Side-chain chemistry of a minibinder against an N-acetyltransferase domain

The site on this N-acetyltransferase domain-containing protein poses a mixed chemical problem. A glycine-rich loop offers mostly polar backbone, the neighbouring helix presents aromatic rings and a proline, and charged side chains lie around the edges. A binder has to accommodate all of these on one face.

The target sequence is: MIVIEPVADYTPCHALRREVFIEEQGIPEPEEWDDLDDEAIHLLAREGERLLGTARLIRREETGKIGRICVVKSARGTGLGAALVREACDRFEAMGCTRAYLSAQVYAIPFYEKLGFVAYGDDYDDAGIPHRDMEKSL

The starting design, a helical minibinder of 94 residues, is: MSLEERIAEKLAKNPDFKKLREKYEKVFGNEEVFKSLSEEEKRKVNDAFIYDLMKLLEDDELSDMLFDVAFFNPDLEEIYKFLARIYKLAKERA

In silico complex, binder last:
């Protein structure tokens, strides 16, 4: 049974982000790490002792920002990515946020639309990949 | 059934699958065409197919599973093989 919960020690979340973003996807290490991890809520998805995925939640006033969503290769195809986004939205709503936000690669817009997000603004480039801002009312 | 088979069954029943076939047969019906593309072209055609597939897929559970497979994997050849298998199976079942 997969459980998604916030953790106080985000070391395991960093390990998952290293595995997926740096080692698998090749993101340069300095680009993956920033100053926001200490202030964030870190979700950890696990099945027993198996660590399967993570997401980073940052509150800005009434907005909950979701980022750093990753799922290890062995858990892909289980719907865990969507489960992480839903859990993030549920937690932001419980905290009193009225809005969730994420930056989506354009090809993933239909997926986030099924989760209740709406794209807005103009396309913008991020590392050569078109992105859109997306938001969901909570 | 495999994820590919489950997605293919839904896609084969979608009335807009014929339009998807017209758009993508050249690349997803012929691996040699895909292999001849640049890395940027490979990424763009995979992304376009995923976008259109997500729009046509009327099953939230399958959409969630497809997202996991497609979104996190940087290997363009592996993604192509997954999508091409879905395409082939859908053609057989249509």
């Amino acid at each position: 049974m997969i459980v998604i919960e916030p953790v106080a020690d985000y070391t395991p979340c960093h390990a998952l982000r290293r595995e997926v973003f740096i080692e698998e996807q090749g993101i340069p290490e300095p680009e993956e790490w920033d100053d926001l991890d200490d202030e964030a809520i870190h979700l950890l998805a696990r099945e027993g002792e198996r660590l399967l995925g993570t997401a980073r939640l940052i509150r800005r006033e009434e907005t909950g920002k979701i980022g750093r969503i990753c799922v290890v290769k062995s858990a892909r195809g289980t719907g865990l990515g969507a489960a992480l986004v839903r859990e993030a939205c549920d937690r932001f709503e419980a905290m009193g946020c009225t809005r969730a936000y994420l930056s989506a690669q354009v090809y993933a817009i239909p997926f986030y639309e099924k989760l209740g997000f709406v794209a807005y603004g103009d396309d913008y480039d991020d590392a050569g990949i078109p992105h859109r801002d997306m938001e969901k009312s909570l | 059934m495999s994820l590919e088979e489950r997605i293919a069954e839904k896609l084969a029943k979608n009335p807009d699958f014929k339009k998807l076939r017209e758009k993508y047969e050249k690349v997803f019906g012929n691996e040699e065409v895909f292999k001849s593309l640049s890395e940027e072209e490979k990424r763009k055609v995979n992304d376009a197919f995923i976008y259109d597939l997500m729009k046509l897929l009327e099953d939230d559970e399958l959409s969630d599973m497809l997202f996991d497979v497609a979104f996190f994997n940087p290997d363009l050849e592996e993604i192509y093989k997954f999508l091409a298998r879905i395409y082939k199976l859908a053609k057989e079942r249509a």

All structures and outcomes here are computed rather than measured, and real binding may differ.

The binder is first altered by D60E, which tightens its predicted grip. Asp60, on binder helix 5, only grazes the target's Lys114, while the longer glutamate also comes within reach of target Arg86. An acid near these basic residues may be electrostatically favourable, but the contacts are too marginal to settle the cause. Although binder Asp68 stops packing against target Gly77, this variant becomes the current lead.

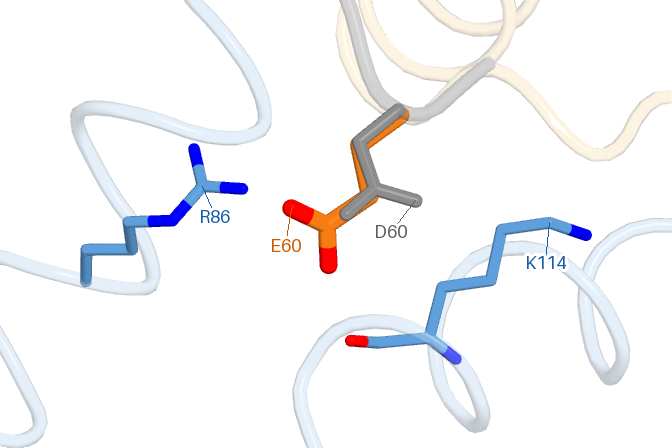
D60E, with the old side chain in gray, the new one in orange, and target residues Arg86 and Lys114 in blue. Dashes in these pictures mark polar contacts in a single prediction; a bond that most other predictions lack is treated as absent in the text.

In the F67W variant, the modelled interaction is weakened. Phe67, also on helix 5, sits against the target's Gly81, Ala108, Phe111 and Tyr112. Tryptophan keeps the other partners but loses Ala108, suggesting that the bulkier indole seats less well in this hollow.

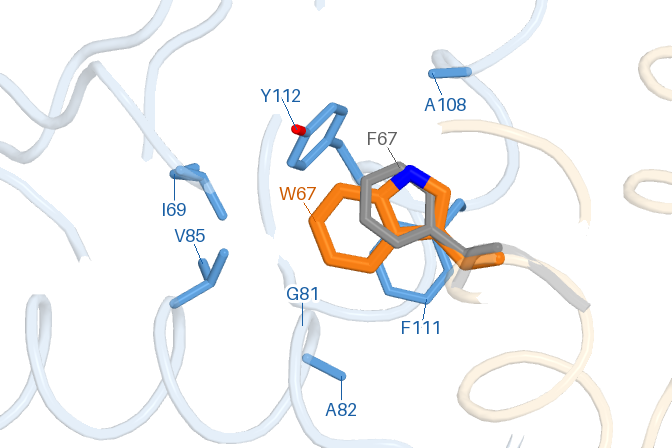
F67W among target residues including Gly81, Ala108, Phe111 and Tyr112.

With E78T, predicted affinity falls relative to the current lead. Glu78, on binder helix 6, forms a salt bridge with target Lys73. The short, neutral threonine makes no lasting contact, so the missing charge pair is the likely cost.

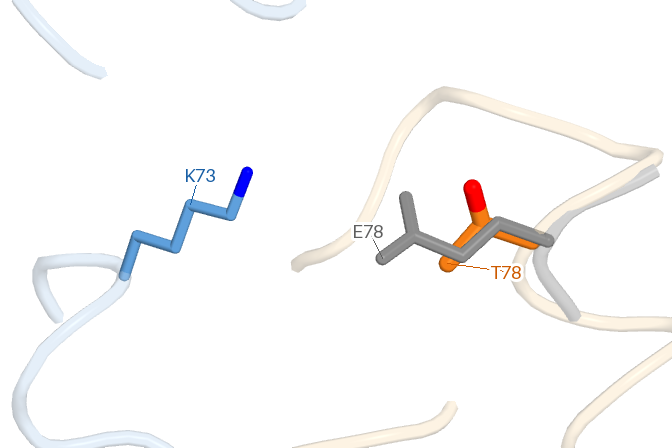
E78T beside target Lys73.

Together, M54V, K55R and D68T make a far poorer predicted binder. In the current lead, Met54 and Lys55 on helix 4 rest against target Pro110, with the methionine also touching Phe111 and the lysine pairing with target Glu113. Asp68 on helix 5 hydrogen-bonds to the target backbone from Gly77 through Gly81. The variant cannot be placed reliably on the target, so there are no new contacts to read, and the loss cannot be assigned to one mutation.

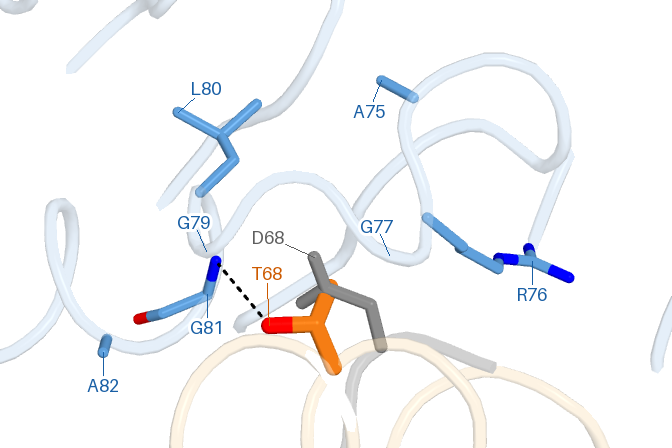
D68T beside the target segment that includes Arg76, Gly77, Gly79, Leu80 and Gly81.

The mutation F72Y loosens the computed grip. Phe72, in a binder loop, lies against the target's Ile69, Cys70, Val71 and Arg76. Tyrosine retains this packing, hydrogen-bonds to the Ile69 backbone and trades a main-chain bond to target Gln25 for one to Arg76. Binder Phe67 also loses contact with target Gly81, so making room for the hydroxyl may disturb more than the new bonds repay.

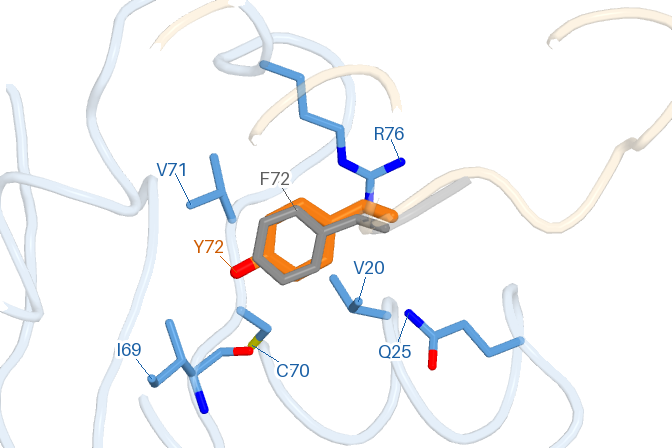
F72Y with target Gln25, Ile69, Cys70, Val71 and Arg76.

In the variant combining I50F and L57D, the predicted interaction is weaker. Ile50 on binder helix 4 has no persistent contact in the current lead, and phenylalanine merely brushes target Tyr107. In the following loop, Leu57 makes a main-chain hydrogen bond to target Lys114 that Asp57 lacks. That loss is a plausible cause, though neither mutation is tested alone.

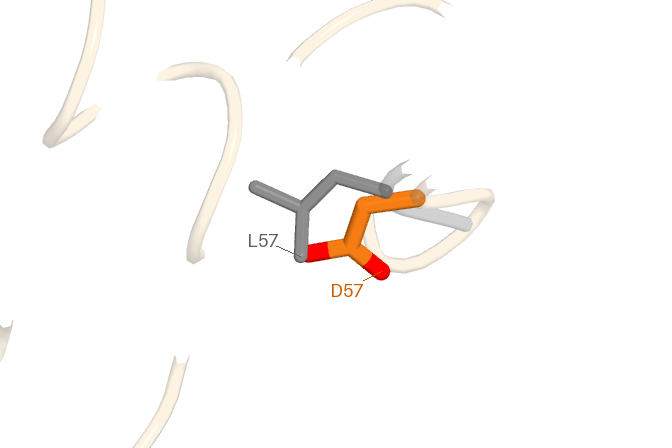
L57D, with no target residue near enough to be drawn.

With N73Q, computed affinity decreases. The binder's loop residue Asn73 lightly touches target Glu24 and Arg76, whereas glutamine reaches only Arg76. Binder Asp68 regains its packing on target Gly77, but Phe72 loses its main-chain bond to target Gln25. Position 73 may therefore matter mainly through the shape of the loop.

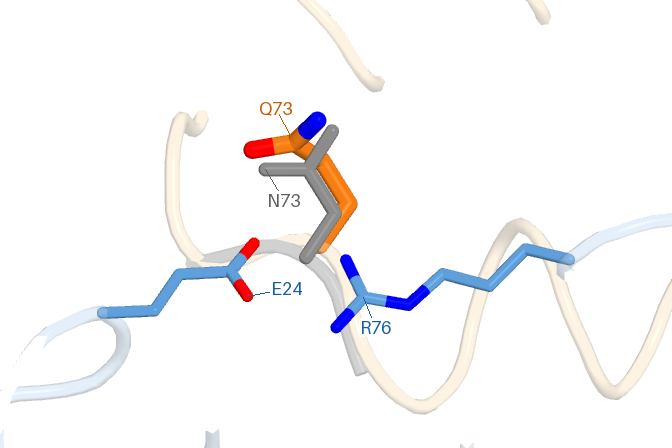
N73Q near target Glu24 and Arg76.

Relative to the current lead, E78H makes a poorer binder in the model. The salt bridge to target Lys73 disappears, and histidine finds no stable partner. As with threonine, the result points to a need for negative charge here.

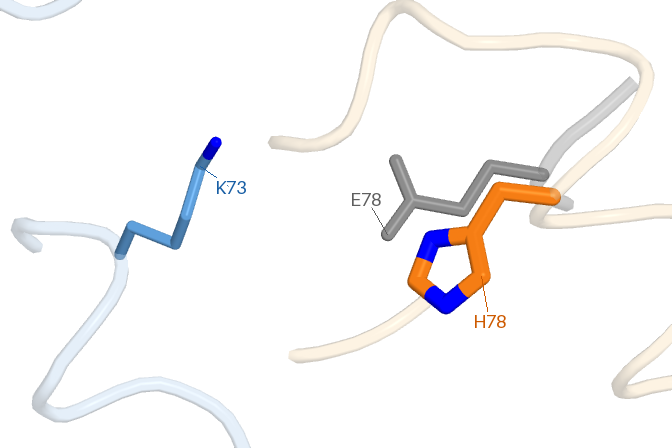
E78H beside target Lys73.

Altering the binder by Y51E loosens its expected grip. Tyr51 on helix 4 spans the target's Tyr107 and Pro110, while glutamate touches only the proline. A carboxylate is probably a poor cover for this largely nonpolar patch, and a new main-chain bond from binder Phe72 to target Arg76 does not compensate.

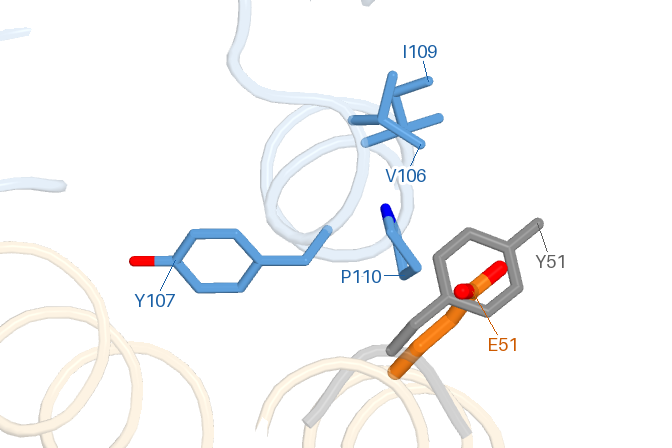
Y51E with target Val106, Tyr107, Ile109 and Pro110.

In the variant carrying M65Y, D68G and E78I, the modelled interaction is greatly weakened. Tyr65 on helix 5 rests on target Gly77 just as methionine does. Glycine, however, gives up all of Asp68's hydrogen bonds to the target loop, and isoleucine abandons the salt bridge with target Lys73. Other contacts rearrange, with binder Leu57 and Ser63 releasing target Lys114. Both lost acids probably contribute.

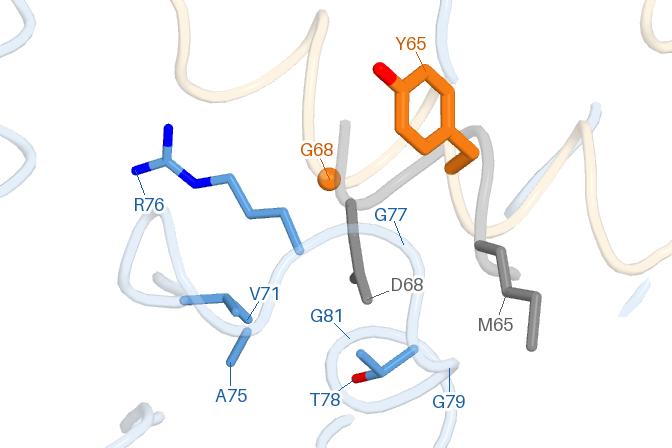
D68G and M65Y along the target loop containing Arg76, Gly77, Thr78 and Gly79.

With M54L, D68L and F72E, predicted affinity drops steeply, and the model finds no trustworthy binding arrangement. Judging from the current lead, Leu68 would bring hydrocarbon to polar backbone, and Glu72 would put a charge where a ring packs. Leu54 also reshapes the side chain facing target Pro110 and Phe111. Their separate effects remain unknown.

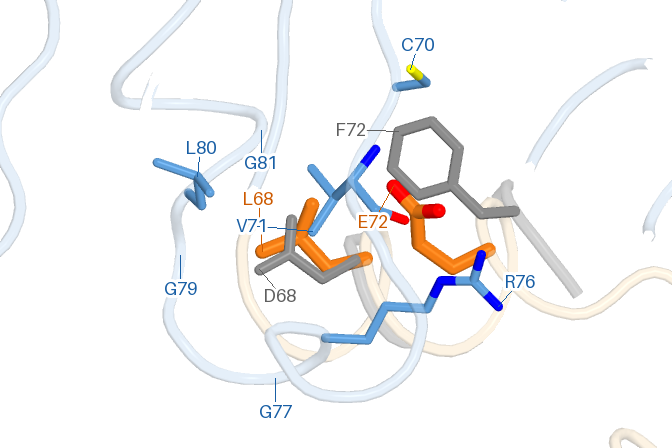
D68L and F72E laid onto the earlier design's pose, near target Cys70, Val71, Arg76, Gly77 and Gly79.

The pair I50Y and Y51I gives a roughly equivalent predicted binder, and is not carried forward. Ile51 keeps contact with target Tyr107 but loses Pro110, while Tyr50 now packs against Tyr107 too. Elsewhere, binder Met54 gains packing on target Lys114, and binder Asp68 loses its bond to target Gly77. Gains and losses may simply cancel.

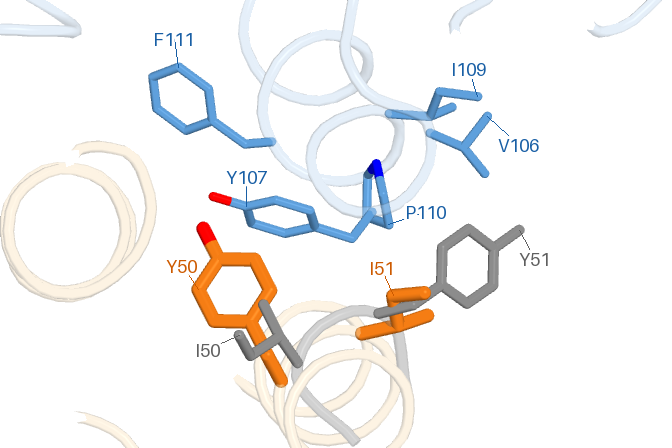
I50Y and Y51I with target residues including Tyr107, Pro110 and Phe111.

The single mutation D68H greatly loosens the predicted grip. Histidine leans on the target's Val71, Arg76 and Gly81 but reproduces none of the aspartate's hydrogen bonds. Binder Asp64 also exchanges its salt bridge with target Arg86 for other contacts, and binder Phe67 and Phe72 lose interactions. A glycine-rich loop leading into a helix often cradles an anion with its backbone NH groups. Such a site would explain why every variant lacking Asp68 fares so badly.

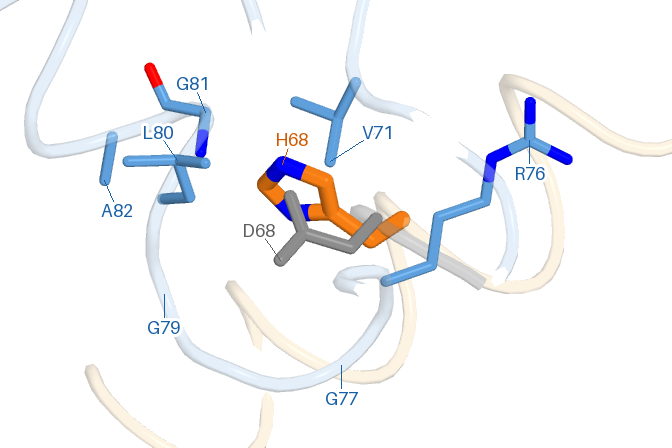
D68H with target Val71, Arg76, Gly77, Gly79, Leu80 and Gly81.

In the variant with M54F and I79K, the computed interaction is greatly strengthened. Phe54 preserves the methionine's packing on target Pro110 and Phe111 and its main-chain bond to Lys114, and extends to Tyr107 and Ala108. Binder Asp68 again packs against target Gly77. Position 79 on helix 6 has no steady target contact as either residue. Fuller coverage by the ring is the natural inference, although an indirect contribution from the lysine cannot be excluded. Both mutations enter the current lead.

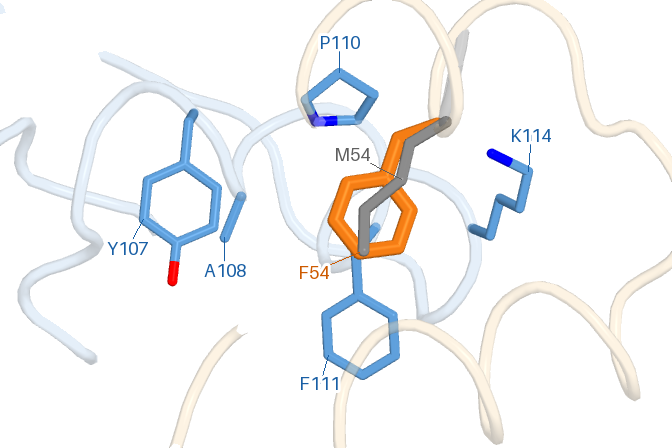
M54F with target Tyr107, Ala108, Pro110, Phe111 and Lys114.

With M65R and V69E on helix 5, predicted affinity about matches that of the current lead, which stays unchanged. Both new side chains hydrogen-bond to the backbone of target Gly77. Arg65 also reaches target Thr78, and Glu69 packs against Arg76 and Gly77, which valine only skims. The cost of stripping water from these charged groups may offset the added contacts.

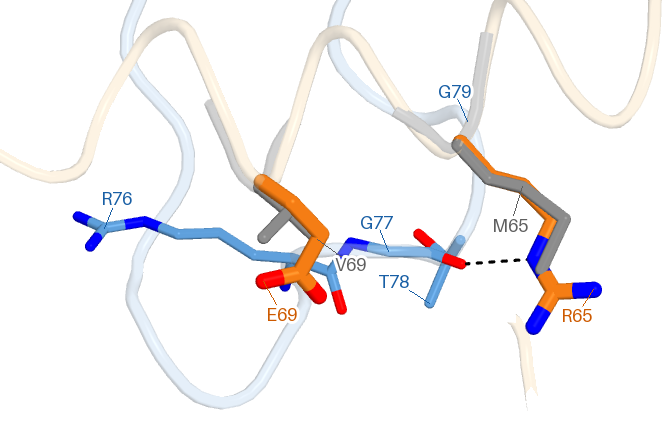
M65R and V69E beside target Arg76, Gly77, Thr78 and Gly79.

Relative to the current lead, F67Y, A70V and F71N on helix 5 make a better predicted binder. Tyr67 keeps the ring's packing on target Gly81, Phe111 and Tyr112 and adds a hydrogen bond to Tyr112. Asn71 replaces packing against target Gln105 with a hydrogen bond to Tyr107, which binder Phe54 no longer contacts. Val70, like alanine, only grazes that tyrosine. The new hydrogen bonds may explain the gain, but the mutations are not tested separately, and all three are kept.

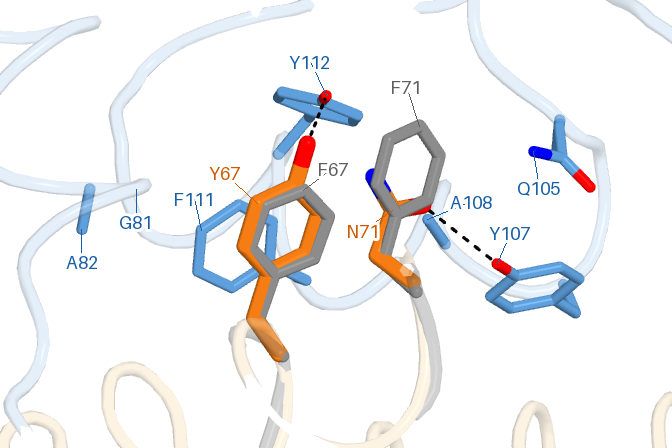
F67Y and F71N with target residues including Gly81, Gln105, Tyr107, Phe111 and Tyr112.

This variant is the best overall, carrying D60E, M54F, I79K, F67Y, A70V and F71N. It ranks far above the start, and its interface is predicted with confidence.

Its sequence is: MSLEERIAEKLAKNPDFKKLREKYEKVFGNEEVFKSLSEEEKRKVNDAFIYDLFKLLEDEELSDMLYDVVNFNPDLEEKYKFLARIYKLAKERA

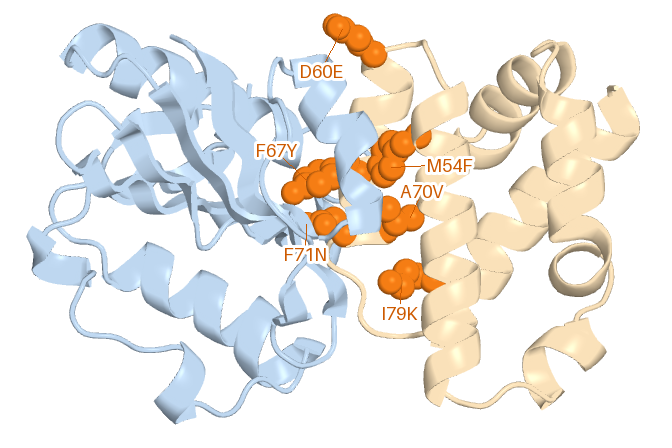
The final complex, with the target in pale blue, the binder in pale orange, and side chains that differ from the start as orange spheres.

Against this target, the predictions most clearly favour an aspartate at binder position 68, bonded to the backbone of the glycine-rich loop. Around it they favour aromatic packing: binder Phe54 and Tyr51 over the target helix bearing Pro110, a six-membered ring at 67 against target Phe111 and Tyr112, and Phe72 against target Ile69 to Val71. Tyr67 and Asn71 supply hydrogen bonds to the target's tyrosines, though they, like Phe54, are supported only in combination with other mutations. At the edges, the binder does best with Glu78 opposite target Lys73, Glu60 near target Arg86 and Lys114, and Asn73 retained in its loop. The predictions argue against replacing the acids at 68 or 78, enlarging 67 to tryptophan, adding a hydroxyl at 72 or putting an acid at 51, while the extra charged contacts at 65 and 69 bring no evident benefit.